Researcher: The target is a haem-binding uptake Tiki superfamily ChaN domain-containing protein.

Target sequence: MSTVGILGVIHDNELRKRYHLTLELIKELILEFKPDVICGEVLPDSWEKYKTDSTHRGYWGEPASEYWDLIFPLCEELKYEFVPIDWVELDVWMDFDPFKNYSEVQRSALNAESEQWFQKQLSTWNSSAIPFNSLEYDNITKQKYTWLEQINPESHVFRWECRHLIMIQRIKNAINKHPGKRVLCIVGADHNHAIYEGLAKNKDIQLVYPLK

Starting minibinder: MSLREEQRRLIADILRGILKEVIPYLDDKKIEDLNSLFKELLDEFNDDEDVDDGSFSSLVKKFAKKVAKIAGNEDYAEKLLKLFEKYRDDVDDD

This is the structural model for those sequences.
Amino acid sequence: MSTVGILGVIHDNELRKRYHLTLELIKELILEFKPDVICGEVLPDSWEKYKTDSTHRGYWGEPASEYWDLIFPLCEELKYEFVPIDWVELDVWMDFDPFKNYSEVQRSALNAESEQWFQKQLSTWNSSAIPFNSLEYDNITKQKYTWLEQINPESHVFRWECRHLIMIQRIKNAINKHPGKRVLCIVGADHNHAIYEGLAKNKDIQLVYPLK
Amino acid sequence: MSLREEQRRLIADILRGILKEVIPYLDDKKIEDLNSLFKELLDEFNDDEDVDDGSFSSLVKKFAKKVAKIAGNEDYAEKLLKLFEKYRDDVDDD
């Protein structure tokens, strides 16, 4: 039986410090979990480029990324297998802007509302031992996704629904390739609920969320 | 909305249908094959300045057959074409 963990993180370094989801805590959680495999929110192409040039920052513009700053070095040092699970190939996407069909005034209001959702998510930071890895955070995040779907259903299909289906399937494929191993999914915390729900019905795994 | 924008929405809905019906059965190599095929579709669509409904329908049919081959199930091609036809009917009614 495989053990599968989910760890939601924040990609921005300053927010990680402010809300106590630091690289040091993330490192401690990884080492305590003892993964054989890390599935990470990294495009396959970005992972290939990192492997050929470890100074290469990903195509997603990740200069303050937990992957380049912590996770990739840990995988190299401790021989964890890294599996890139992200999908949002720029040459596949035509337009990811959920607000594109709105007037300037409407977009300003939508951006303000998006910021309010973000502040609600951040306000949950102390509701669990691991910030942003909680039912409260996940429920707010699901409500935010429902709002985005209402605002632009087509953008929601590309940015979130399809993306999550691919991420979940890549995780499932990694689990199947590593029977009886420990698999740790490290993703931006906004994806926690989707990955949890995508794996929760699998009786052949022990799902660990949040980490301990 | 321009014809090109309507066709982009149709591509998005086809992708959603594909991912909901097919992706749960694909290993990583087949996911990459599907991604490359979708890129091929978009490149052919974007290279054609004046894609009429006949040419677009033929492109979608070619894509659906190739998806079915990747998935190893010919029924997926027929299912995908039905999803495409359903979407076009809904847009025409709107």

Modeller: Every structure and outcome here comes from a prediction model, and no binding has been measured.

Researcher: What does I23D+E32D do to the binder?

Modeller: It is predicted to weaken binding greatly. In the starting design, binder I23 rests against target Q169, and binder E32 forms a salt bridge with target R170. The variant has no reliable pose. Aspartate puts a charge in place of a hydrophobic contact at 23 and shortens the reach at 32, so either change could be responsible.

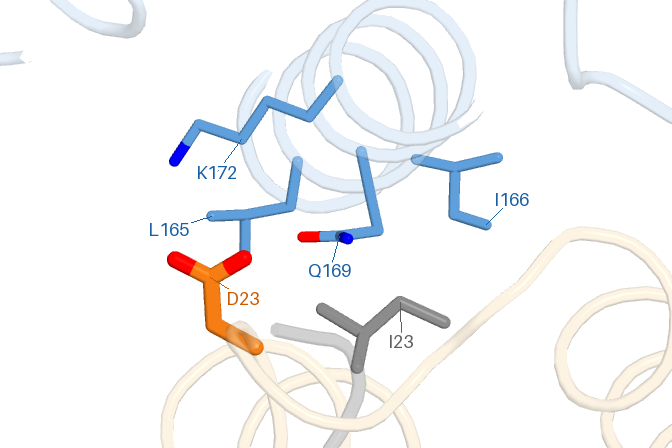
I23D near target L165, I166, Q169 and K172, with the variant overlaid on the earlier pose, the old side chain gray, the new one orange and target residues blue. The close-ups each come from a single predicted structure, whose polar contacts are dashed; the description keeps to bonds found in a majority of the models.

Researcher: And L26Q+E32L?

Modeller: This falls far behind the starting design in the prediction, with no dependable placement. Binder L26 hydrogen-bonds to target N173 through its backbone, which glutamine could also do, whereas leucine at 32 cannot form a salt bridge with target R170. That casts suspicion on E32L without isolating it.

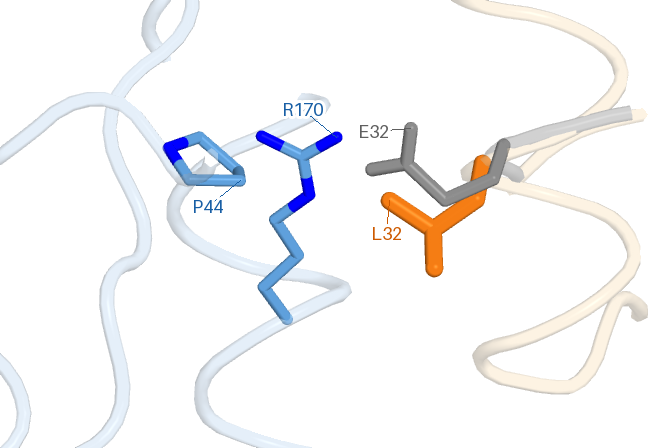
E32L with target P44 and R170.

Researcher: What about I23W alone?

Modeller: It underperforms badly in silico, and the model cannot settle on a pose. Tryptophan is hydrophobic but much larger than isoleucine, so it may not fit against the target helix carrying Q169.

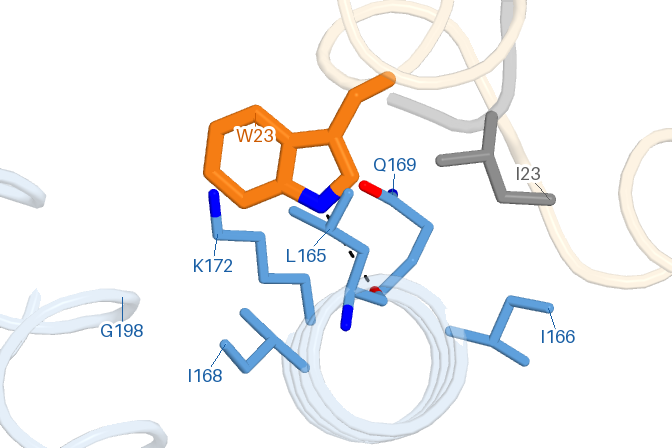
I23W among target L165, I166, I168, Q169, K172 and G198.

Researcher: How does R16Q fare?

Modeller: It is predicted to be harmless, with no real gain, so the starting sequence remains the working design. Binder R16 lies against target V157 and E161. Glutamine keeps the V157 contact, reaches C162 and hydrogen-bonds to E161, while binder K39 picks up target E89. A positive charge at 16 appears dispensable.

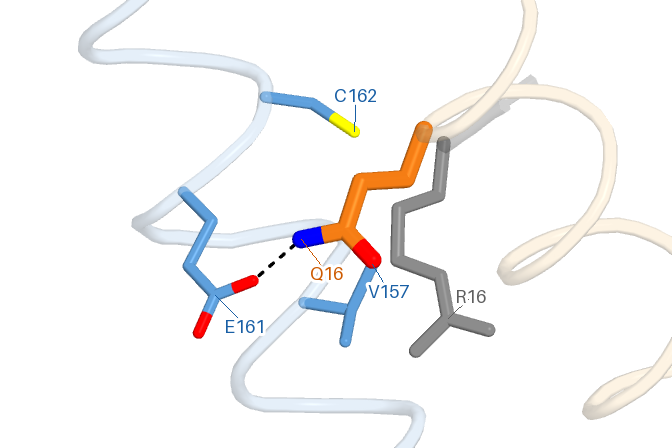
R16Q beside target V157, E161 and C162.

Researcher: And D28P?

Modeller: That is predicted to be very harmful. Binder D28 hydrogen-bonds to target N173, and with proline there is no trustworthy pose. Proline cannot make that side-chain bond and also restricts the backbone, which could disturb this end of the binder's second helix.

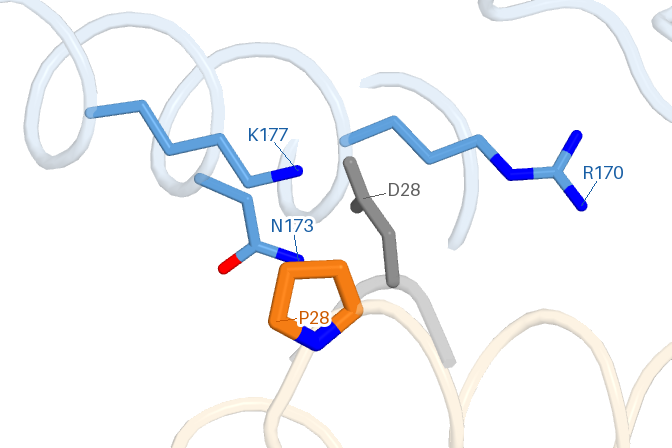
D28P near target R170, N173 and K177.

Researcher: What happens with R16H?

Modeller: It comes out ahead in the prediction and becomes the working design. Histidine keeps arginine's contacts with target V157 and E161 and adds C162. Elsewhere, binder E5 gains a hydrogen bond to target N101, and binder K39 a salt bridge with target E89. Glutamine also reached C162 without a benefit, so the ring's shape or those distant adjustments may matter more.

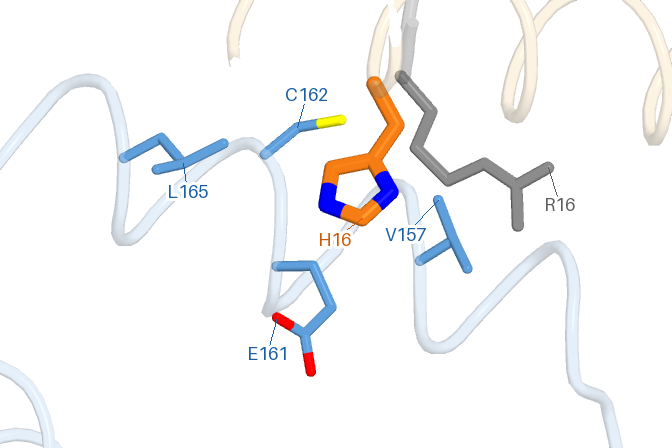
R16H with target V157, E161, C162 and L165.

Researcher: What does P24E+N35I do on that background?

Modeller: The pair is predicted to strengthen binding, and both changes are carried forward. Binder residue 24 only grazes target Q169 before and after. At 35, isoleucine gives up asparagine's hydrogen bond to target W87 but stays against that residue and also meets I166. The salt bridge from binder K39 to target E89 is lost. Better hydrophobic packing is a plausible cause, though removing a helix proline could also help.

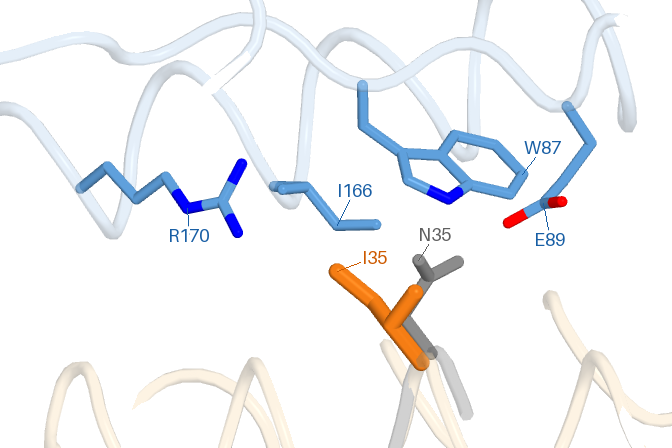
N35I with target W87, E89, I166 and R170.

Researcher: How about E5I+D28M?

Modeller: It trails the working design by a wide margin in silico. Binder residue 5 loses its hydrogen bond to target N101 and only brushes K100. Methionine at 28 lies against target Q169, R170 and N173, but lacks aspartate's hydrogen bond to N173 and salt bridge with K177. Binder I23 gains target L165, yet binder L26, I31 and F38 lose contacts with target N173, R170 and F158, respectively. Together with D28P, this suggests that aspartate's polar bonds matter, although E5I may contribute.

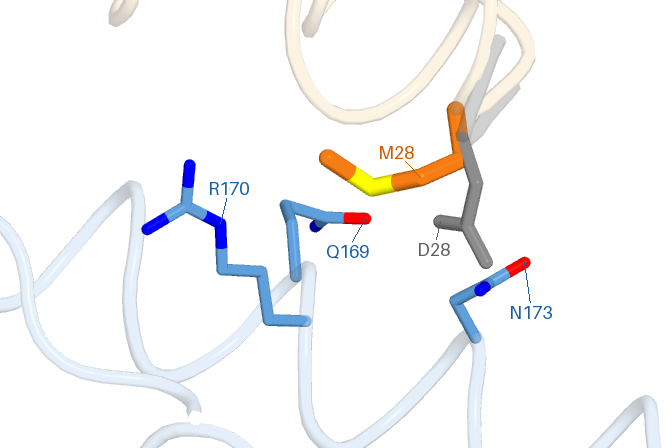
D28M with target Q169, R170 and N173, with the old binder overlaid on the new pose.

Researcher: And A12S+L26I?

Modeller: Predicted binding is about the same, so neither change is kept. Binder A12 sits against target E154 and F158. Serine hydrogen-bonds to the E154 backbone and trades F158 for V157, while isoleucine at 26 preserves the backbone bond to target N173. Binder I11 gains target F96 and F158, and binder K39 regains its salt bridge with target E89, with no net benefit.

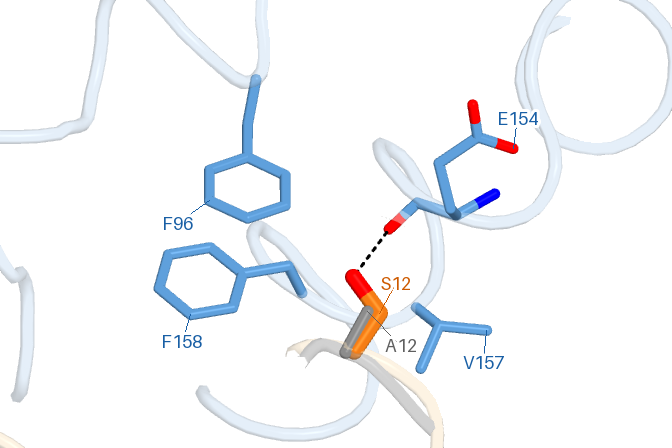
A12S among target F96, E154, V157 and F158.

Researcher: What does K39Y give?

Modeller: It comes out level in the prediction and is set aside. Binder K39 leans on target E89. Tyrosine spreads across target W87, E89 and V92, hydrogen-bonding to W87 and the E89 backbone. Giving up a positive charge near acidic residues may offset those gains.

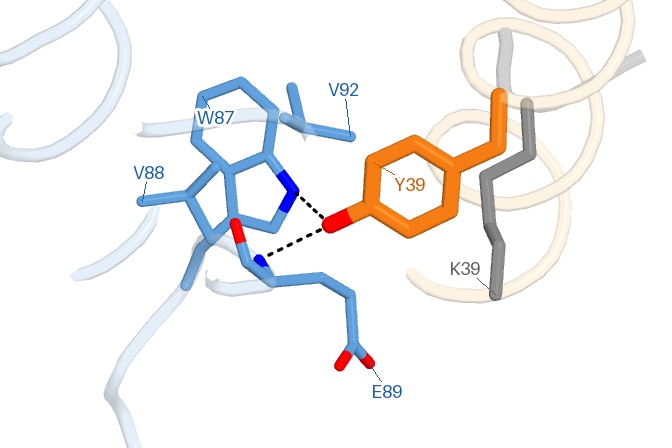
K39Y with target W87, V88, E89 and V92.

Researcher: And R8Y+E24L?

Modeller: The pair is neutral in silico, and the working design stands. Binder R8 contacts target D95 and F96 and hydrogen-bonds to the D95 backbone, but sits near the like charge of K100. Tyrosine removes that charge, keeps the packing and hydrogen-bonds to D95, perhaps an even exchange. Leucine at 24 only skims target Q169 and K172, as suits a peripheral position.

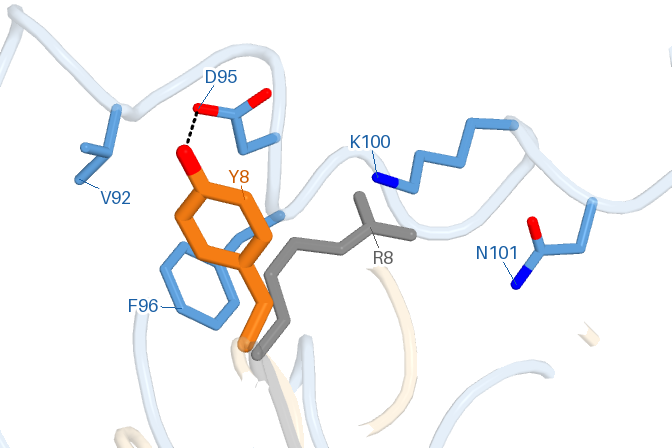
R8Y with target V92, D95, F96, K100 and N101.

Researcher: What about E5M+R8E?

Modeller: No real difference is predicted, and neither is adopted. Methionine at binder position 5 replaces the hydrogen bond to target N101 with packing. Glutamate at 8 forms a salt bridge with target K100 but gives up arginine's contacts with D95 and F96, and binder F38 loses target F158. The bond at 5 thus looks expendable, which points more toward D28M in the earlier loss.

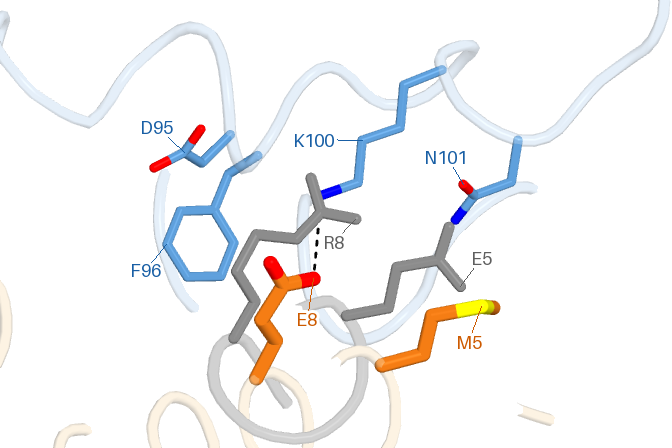
R8E and E5M near target D95, F96, K100 and N101.

Researcher: How does L15M+V51M do?

Modeller: It outperforms the working design in silico and replaces it. Methionine at binder position 15 keeps leucine's contacts with target W87 and F158 but drops C162. Binder residue 51, in a loop, has no lasting target contact either way. Binder I23 gains target I166 and binder L42 gains F158, while binder H16 loses a hydrogen bond to target E161 and binder F38 loses F158. Flexible methionine may let the helices settle differently, but the contacts don't clearly explain the gain or assign it to either change.

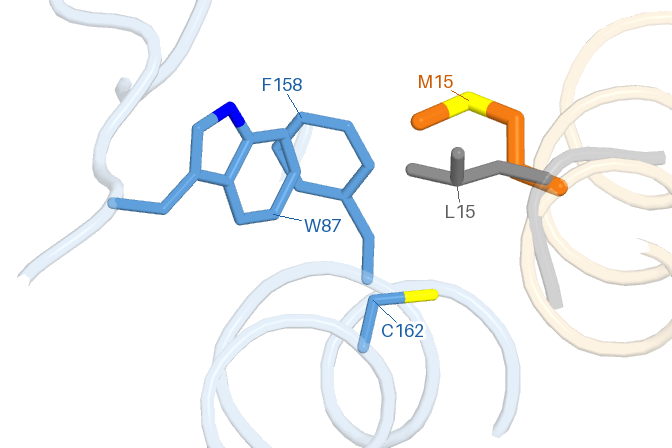
L15M with target W87, F158 and C162.

Researcher: And L26M?

Modeller: It is predicted to be neither helpful nor harmful, so leucine stays. The binder's backbone bond to target N173 persists, as it did with isoleucine, and these hydrophobic side chains seem interchangeable here.

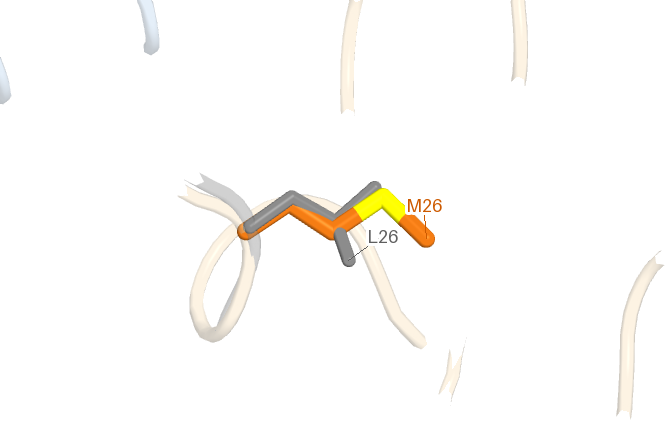
L26M, with no target residue near enough to be drawn.

Researcher: What does A12V+L42Y do?

Modeller: It ties with the working design in the prediction and is not kept. Valine at binder position 12 turns alanine's glancing contacts into packing against target F96, V157 and F158. Tyrosine at 42 keeps target V92 and F96, loses F158 and gains a hydrogen bond to D95. However, binder M15 loses target W87 and F158, and binder L19 loses L165, so the larger side chains may be displacing their neighbours.

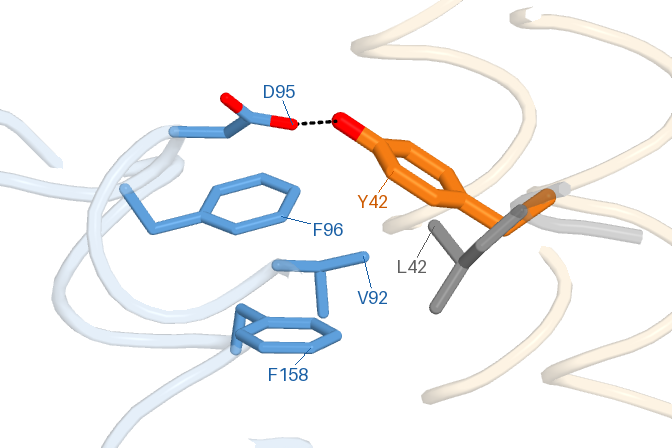
L42Y with target V92, D95, F96 and F158.

Researcher: Which design is best overall?

Modeller: The one carrying L15M+R16H+P24E+N35I+V51M, which comes out far ahead of the start in the prediction and has a confidently modelled interface.

Final sequence: MSLREEQRRLIADIMHGILKEVIEYLDDKKIEDLISLFKELLDEFNDDEDMDDGSFSSLVKKFAKKVAKIAGNEDYAEKLLKLFEKYRDDVDDD

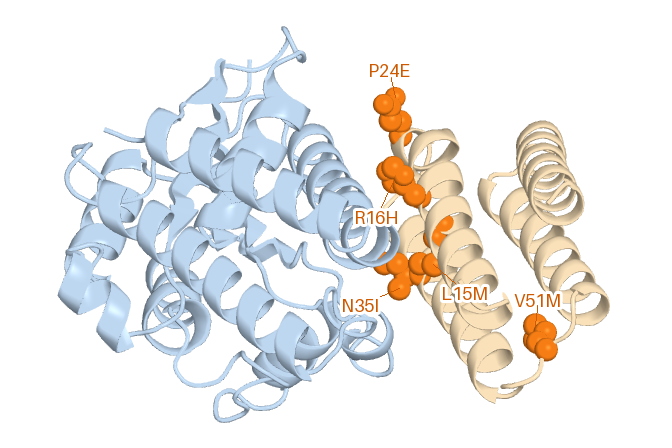
The final complex, with the target pale blue, the binder pale orange and side chains that differ from the start shown as orange spheres.

Researcher: So what does this target want from a binder?

Modeller: The predictions favor a hydrophobic centre covering target W87, V92, F96, F158, C162 and I166. The binder supplies it through M15, L19, I23, I35 and L42, though L19 was never varied and M15 and I35 each arrived with a second change. Beside it, histidine at binder position 16 is preferred to arginine or glutamine against target V157, E161 and C162.

At one end, they favor acidic side chains facing the target's basic ones: binder D28 with target N173 and K177, and binder E32 with target R170, although E32 was only changed in pairs. The binder's backbone at 26 should stay within reach of target N173.

Binder positions 5, 8, 12, 24 and 39 appear more tolerant, and extra contacts there need not improve predicted binding. The changes to avoid are tryptophan at 23 and proline at 28 and, less certainly, aspartate at 23, methionine at 28, and shortening or removing the acid at 32.